# Side-chain swaps in a nanobody against tbc-8

The target was Rab GTPase-activating protein tbc-8 from Caenorhabditis elegans.

Target sequence: INTKEVRRMAWPYLLGLFEWNESPESRLEQFTSQYWQDIEEWRVLEAEVRRRDEEAFRAARARKAASPVREESCDVFEDPNEPTCSQHYDRENLITLFRANLHRIDKDVERCDRNLMFFSNKDNLESLRRVMYTYVRRNLEEGYTQGMCDLLAPLLVTFEDEALTLECFSLLMLRQRGKFPQRPGMSKCLLNLRSLIQVVDPQIYALISDIDYAQALSFAFRWFLLDFKRELSYECTYKVWEVIWAAQ

Starting nanobody, numbered sequentially: EVQLVESGGRLVRTGGSLRLSCAASGFRFDSYAMGWFRQAPGKEREVVAAISSSGDSTWYADSVKGRFTISRDNAKNTVYLQMNSLKPEDTAVYYCAADFSSGEDSYTPSAYDYWGQGTQVTVSS

Modelled complex:
Amino acid sequence: INTKEVRRMAWPYLLGLFEWNESPESRLEQFTSQYWQDIEEWRVLEAEVRRRDEEAFRAARARKAASPVREESCDVFEDPNEPTCSQHYDRENLITLFRANLHRIDKDVERCDRNLMFFSNKDNLESLRRVMYTYVRRNLEEGYTQGMCDLLAPLLVTFEDEALTLECFSLLMLRQRGKFPQRPGMSKCLLNLRSLIQVVDPQIYALISDIDYAQALSFAFRWFLLDFKRELSYECTYKVWEVIWAAQ
Amino acid sequence: EVQLVESGGRLVRTGGSLRLSCAASGFRFDSYAMGWFRQAPGKEREVVAAISSSGDSTWYADSVKGRFTISRDNAKNTVYLQMNSLKPEDTAVYYCAADFSSGEDSYTPSAYDYWGQGTQVTVSS
């Protein structure tokens, strides 16, 4: 059974959001309340990011309009003026960091899974953007990494609930961190693939056994980085993800 | 799919007026700065005018300042270029482009993420 409704019920348990005997109703209400509260908070920051974008646009035009042939002292020692309040200093750093992440998110959201009917609807793209903004605001020290939208999108398509999607995505990202910061997880995945090939297809194993396994299996690197997302249809992706999640 | 579709290019006489339109789809239009570029035969593509994502700031090349006006309607996902007092030197293919970067290079072609196919403007003497 692979109906969307069954997945909505099962995926939170497979990802570890809920325990086996847990009644989720009050937690779902708390997730939704917190989610919209988080949105109200970063909407203020987003407005300041957009003001910063206007300043950057104007500054770029002023630089182009200035004559390069005039002899002027163009020392660009911009001494940062010290703010008189530490609250302003913390806010300035926050706006700068958030701005960089928003620009990365917006570019990936524009390109994410455009061939899927769900994302031909502008409102669904905005839902994806809001969830990603909220996740990154909660995890600003790590920030946005290219490809996160590819992992988020199938969850949003399945749940059609932004708050639940965010909480499940947060748990998925904890699993993904184990794969990447030190690369031992990726090497282990490639070694396991090589061993599986030996069992399933000894002829292919024989062909690749004389070559370094990382090189011979480099075509699978993207598979494990994104849990096969870019290689499969959504339906096949769902089945693979369910197997991966259930095995842990 | 991202699309930028220019329209309105045609033959006009010197001193005439023309309005170009560019309809955008497939991206969050109100988060992008928009630019009009032009390319005459044998010349490099050059920026003509640019407008910030909100529409609050505009910029014009010196050769068109006072004659051309860029504007946008974020509700219709459309950017416009009103061209008045046209000269033969304005003859070119005009391109619409979108730039998410709020960055310092919104006046160069390399800063723009998405491009239209162009519309021909010809100004006869």

All structures and binding effects here were predicted by computation, and none was measured.

1. The first candidate carried S53→W in CDR2. The serine had no assignable contacts, because the starting nanobody could not be placed reliably on the target. Predicted affinity rose sharply, and this design became the parent. W53 lay against target R50 and hydrogen-bonded to its backbone, so the broad ring probably supplied an anchor that serine could not.

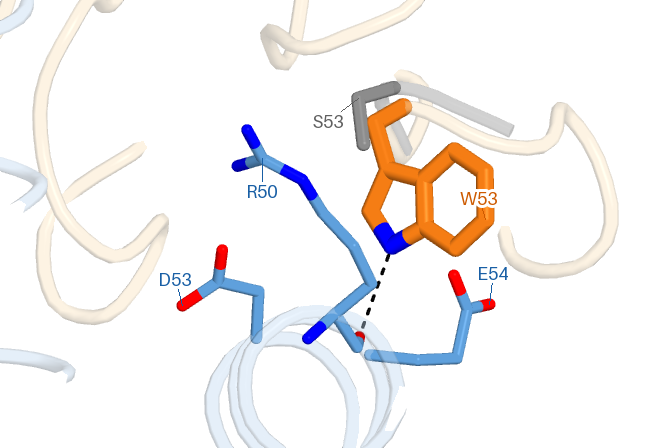
S53→W beside target R50, D53 and E54, with the old side chain gray, the new one orange and target residues blue. These views use one predicted model apiece and draw its polar contacts as dashes; the text follows the consensus of the predictions, so the two can differ.

2. S102→Y replaced a CDR3 serine that grazed target D53, A56, R99 and H103. The candidate scored level with the parent and was set aside. Y102 rested on target D53 and H103 and made a backbone hydrogen bond to R99, but lost CDR1 contacts may have offset those gains.

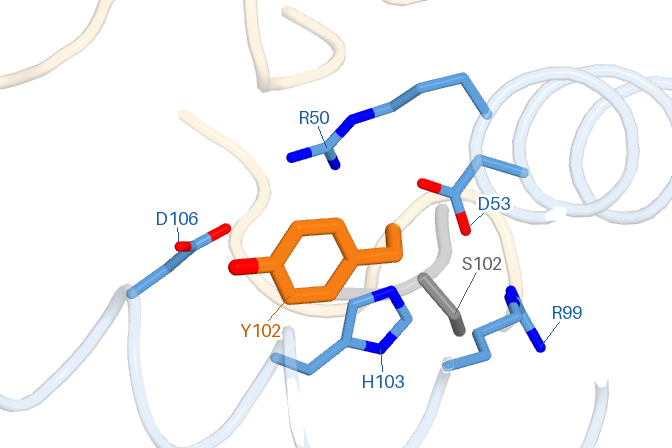
S102→Y with target R50, D53, R99, H103 and D106.

3. This candidate combined S31→W and Y32→H in CDR1 with A98→R and S102→Y in CDR3. Both serines had only brushed the target, A98 had no steady contact, and Y32 had touched target D106 and hydrogen-bonded to E110. It was a better predicted binder, and all four swaps were kept. W31 packed against target R50, D106 and R129, and Y102 against target H103. H32 made no lasting contact, while R98 formed a salt bridge with target E110. Added aromatic surface and charge pairing plausibly helped, though no single swap could be credited.

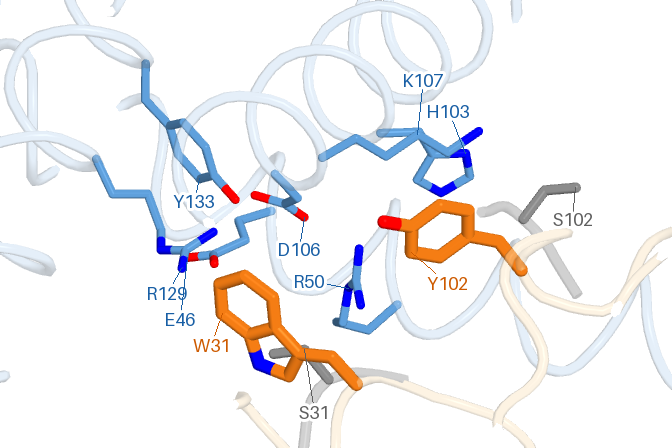
S102→Y and S31→W among target residues including R50, H103, D106 and R129.

4. F100→L and S106→F changed CDR3 residues that lay against target K107 and F57, respectively. Predicted affinity hardly moved, so the parent stayed. L100 still met target K107, and F106 spread across target F57, A60 and R61. Binder Y107 lost its hold on target F57 and A60, suggesting that one ring had displaced another.

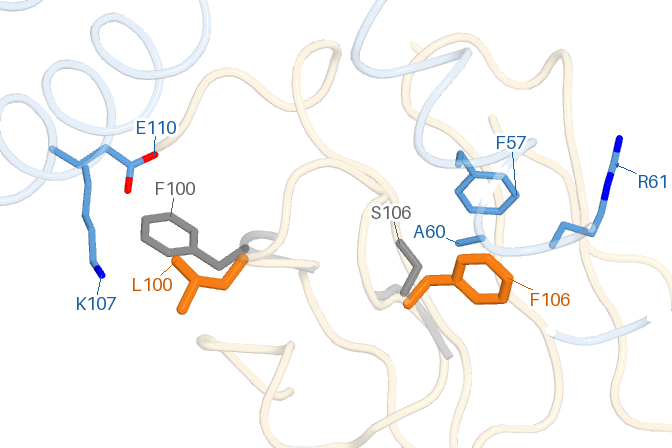
S106→F and F100→L with target F57, A60, R61, K107 and E110.

5. S106→F was then tried alone, replacing the serine on target F57. By the model, this candidate was about as likely to bind as the parent, and it was dropped. F106 covered the same patch as before, but binder Y107 lost its hydrogen bond to the backbone of target F57. New packing apparently came at the price of existing contacts.

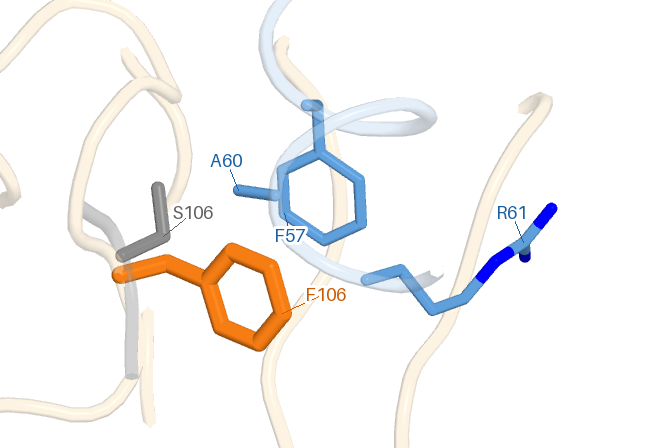
S106→F beside target F57, A60 and R61.

6. F100→E put an acid in place of the ring touching target K107. Predicted binding was essentially unchanged, and the parent remained. E100 packed against that lysine without forming a salt bridge and sat near target E110, so repulsion may have cancelled any attraction.

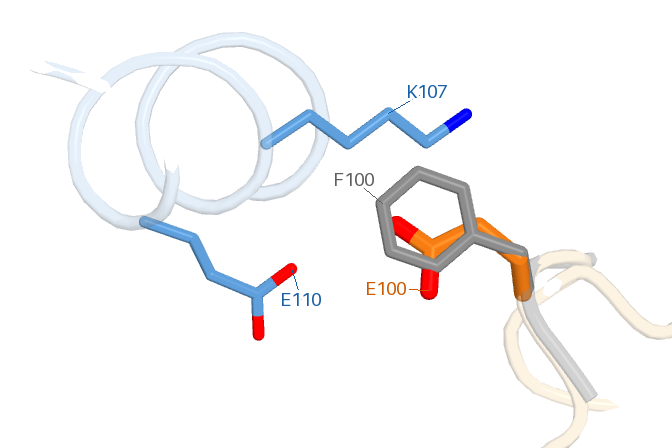
F100→E beside target K107 and E110.

7. F27→Y in CDR1 was paired with S106→F. F27 had skimmed target E110, while S106 had rested on target F57. The pair scored about even with the parent and was not kept. F106 took its usual place, and Y27 lay against target V109, K122, L125 and R129, hydrogen-bonding to E126 and R129. Binder R28 and W31 lost contacts in that same area, which suggested another exchange with little net gain.

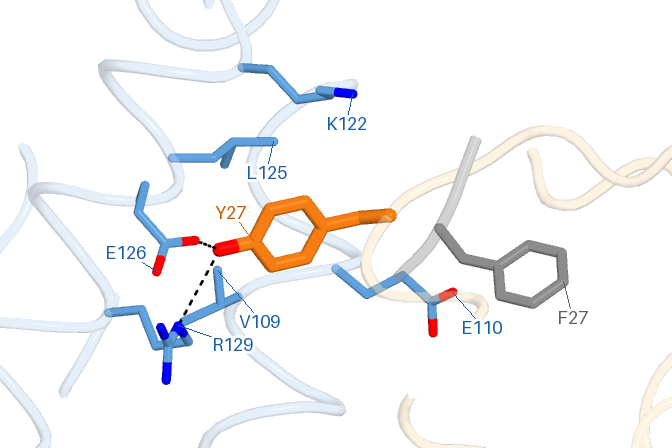
F27→Y with target V109, E110, K122, L125, E126 and R129.

8. S101→Q changed a serine with no steady contact, and S106→F again changed the one on target F57. The swaps were expected to leave affinity much as it was, so neither was adopted. Q101 found no partner either, and F106 once more seemed to gain its packing at the expense of binder Y107.

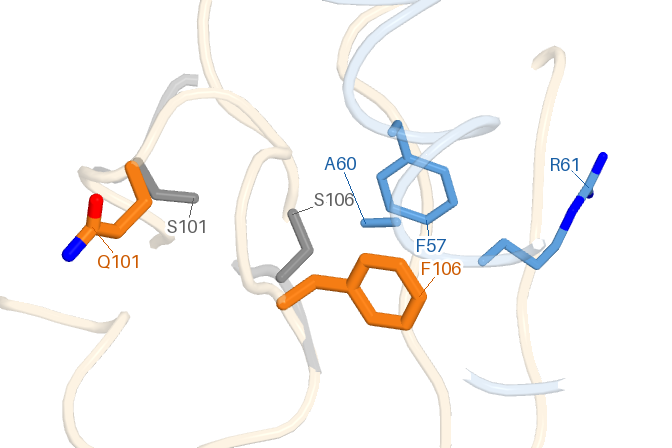
S106→F and S101→Q with target F57, A60 and R61.

9. F100→E, D105→E and S106→F came together in CDR3. F100 had touched target K107, S106 had touched target F57, and D105 had no regular partner. The candidate scored slightly above the parent and replaced it. E100 only grazed target K107, E105 stayed free, and F106 covered target F57, A60 and R61. The contacts did not explain the small gain, since F100→E and S106→F had each been neutral alone.

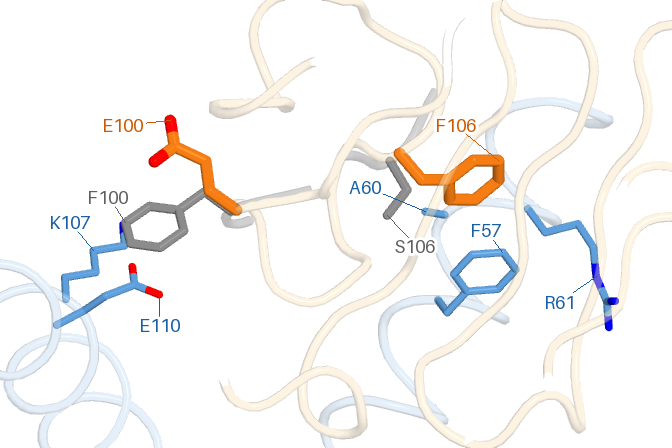
S106→F and F100→E with target F57, A60, R61, K107 and E110.

10. F27→Y and W31→F altered two CDR1 rings, the first barely reaching target E110 and the second lying on target E46 and R50. Predicted affinity held steady, and the parent was retained. Y27 gained packing and a hydrogen bond to target E126, while F31 met target R50, D106 and R129. Binder D30 lost its backbone hydrogen bond to target R50, possibly balancing the additions.

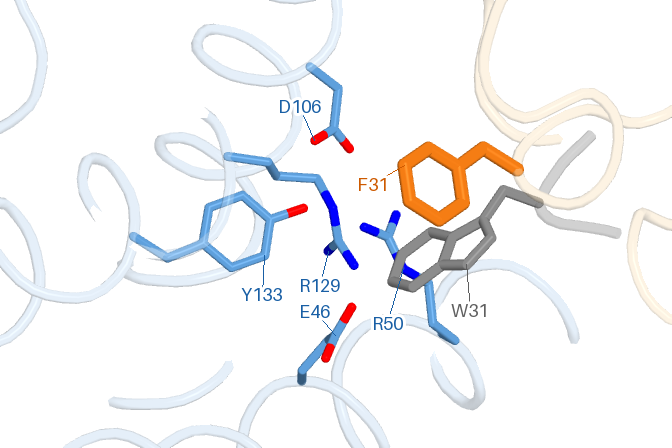
W31→F with target E46, R50, D106, R129 and Y133.

11. S54→T in CDR2 was combined with E105→D. S54 had hydrogen-bonded to target E54, whereas E105 had no stable contact. Predicted affinity fell, and both swaps were discarded. T54 kept the hydrogen bond, but backbone hydrogen bonds from binder S57 to target E54 and from binder D30 to target R50 disappeared. Threonine's extra methyl group may have disturbed a close fit, although that swap was not tested alone.

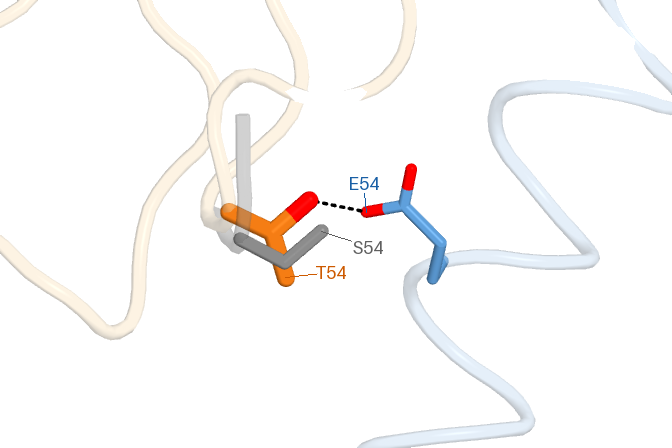
S54→T beside target E54.

12. W31→Y replaced the tryptophan on target E46 and R50, and E105→D shortened the unengaged acid. This was neither a better nor a poorer predicted binder, so the parent stood. Y31 hydrogen-bonded to target E46 and packed against R50 and D106, apparently an adequate substitute for tryptophan. Binder D105 found no steady partner.

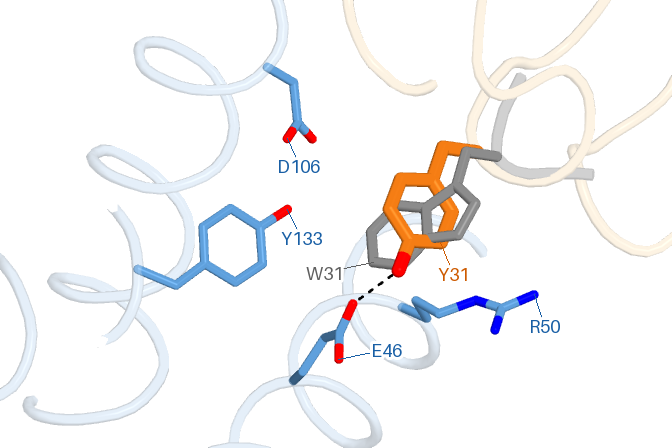
W31→Y with target E46, R50, D106 and Y133.

13. W31→F was tried by itself, again removing the tryptophan from target E46 and R50. It scored on a par with the parent and was not carried forward. F31 lay against target R50, D106 and R129, suggesting that a smaller aromatic ring could do the same job.

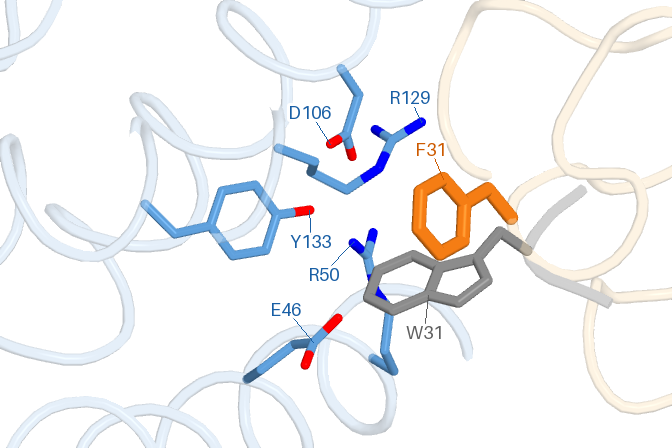
W31→F among target E46, R50, D106, R129 and Y133.

14. F27→Y, at the ring that brushed target E110, was joined by E105→D, at the acid with no lasting contact. The modelled likelihood of binding barely changed, and the parent stayed. This time Y27 only grazed target E110, and D105 remained free. The tyrosine's differing contacts across candidates suggested that it had no firmly preferred site.

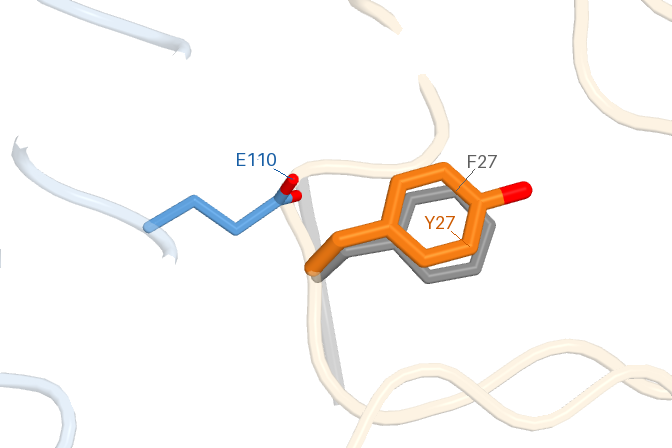
F27→Y beside target E110.

The best design was candidate 9, a far better predicted binder than the start. It carried S31→W, Y32→H, S53→W, A98→R, F100→E, S102→Y, D105→E and S106→F.

Final sequence: EVQLVESGGRLVRTGGSLRLSCAASGFRFDWHAMGWFRQAPGKEREVVAAISWSGDSTWYADSVKGRFTISRDNAKNTVYLQMNSLKPEDTAVYYCARDESYGEEFYTPSAYDYWGQGTQVTVSS

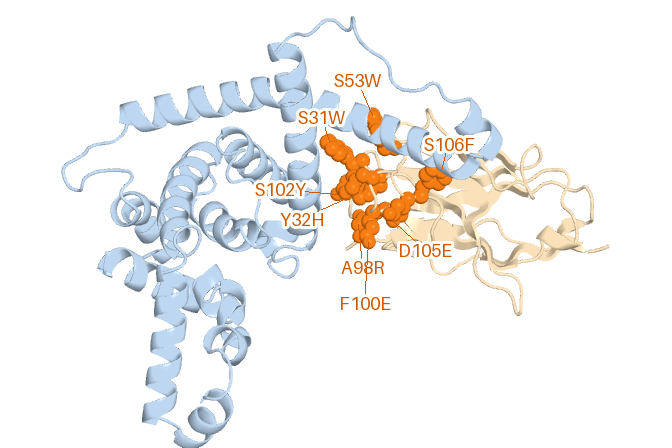
The final complex, with the target pale blue, the binder pale orange and side chains that differ from the start as orange spheres.

Against this largely helical, highly charged surface, the predictions favored aromatic rings supported by well-placed polar groups. The clearest preference was tryptophan at binder position 53, against target R50. An aromatic at binder 31, arginine at 98 opposite target E110 and tyrosine at 102 on target H103 were favored as a group, together with histidine at 32. Tryptophan, phenylalanine and tyrosine served about equally at 31.

The rest of the modelled interface relied on binder S52, S54 and S57 hydrogen-bonding to target E54, and on binder A33, A50 and F106 surrounding target F57. Binder R28, D30 and E104 formed salt bridges with target D106, R50 and R99, respectively.

The predictions favored keeping the small serine at binder 54, since threonine was the likelier cause of the one decline. They gave little reason to add bulk at binder 27, 101 or 106 for its own sake, because larger side chains there tended to miss the target or gain contacts while their neighbors lost them.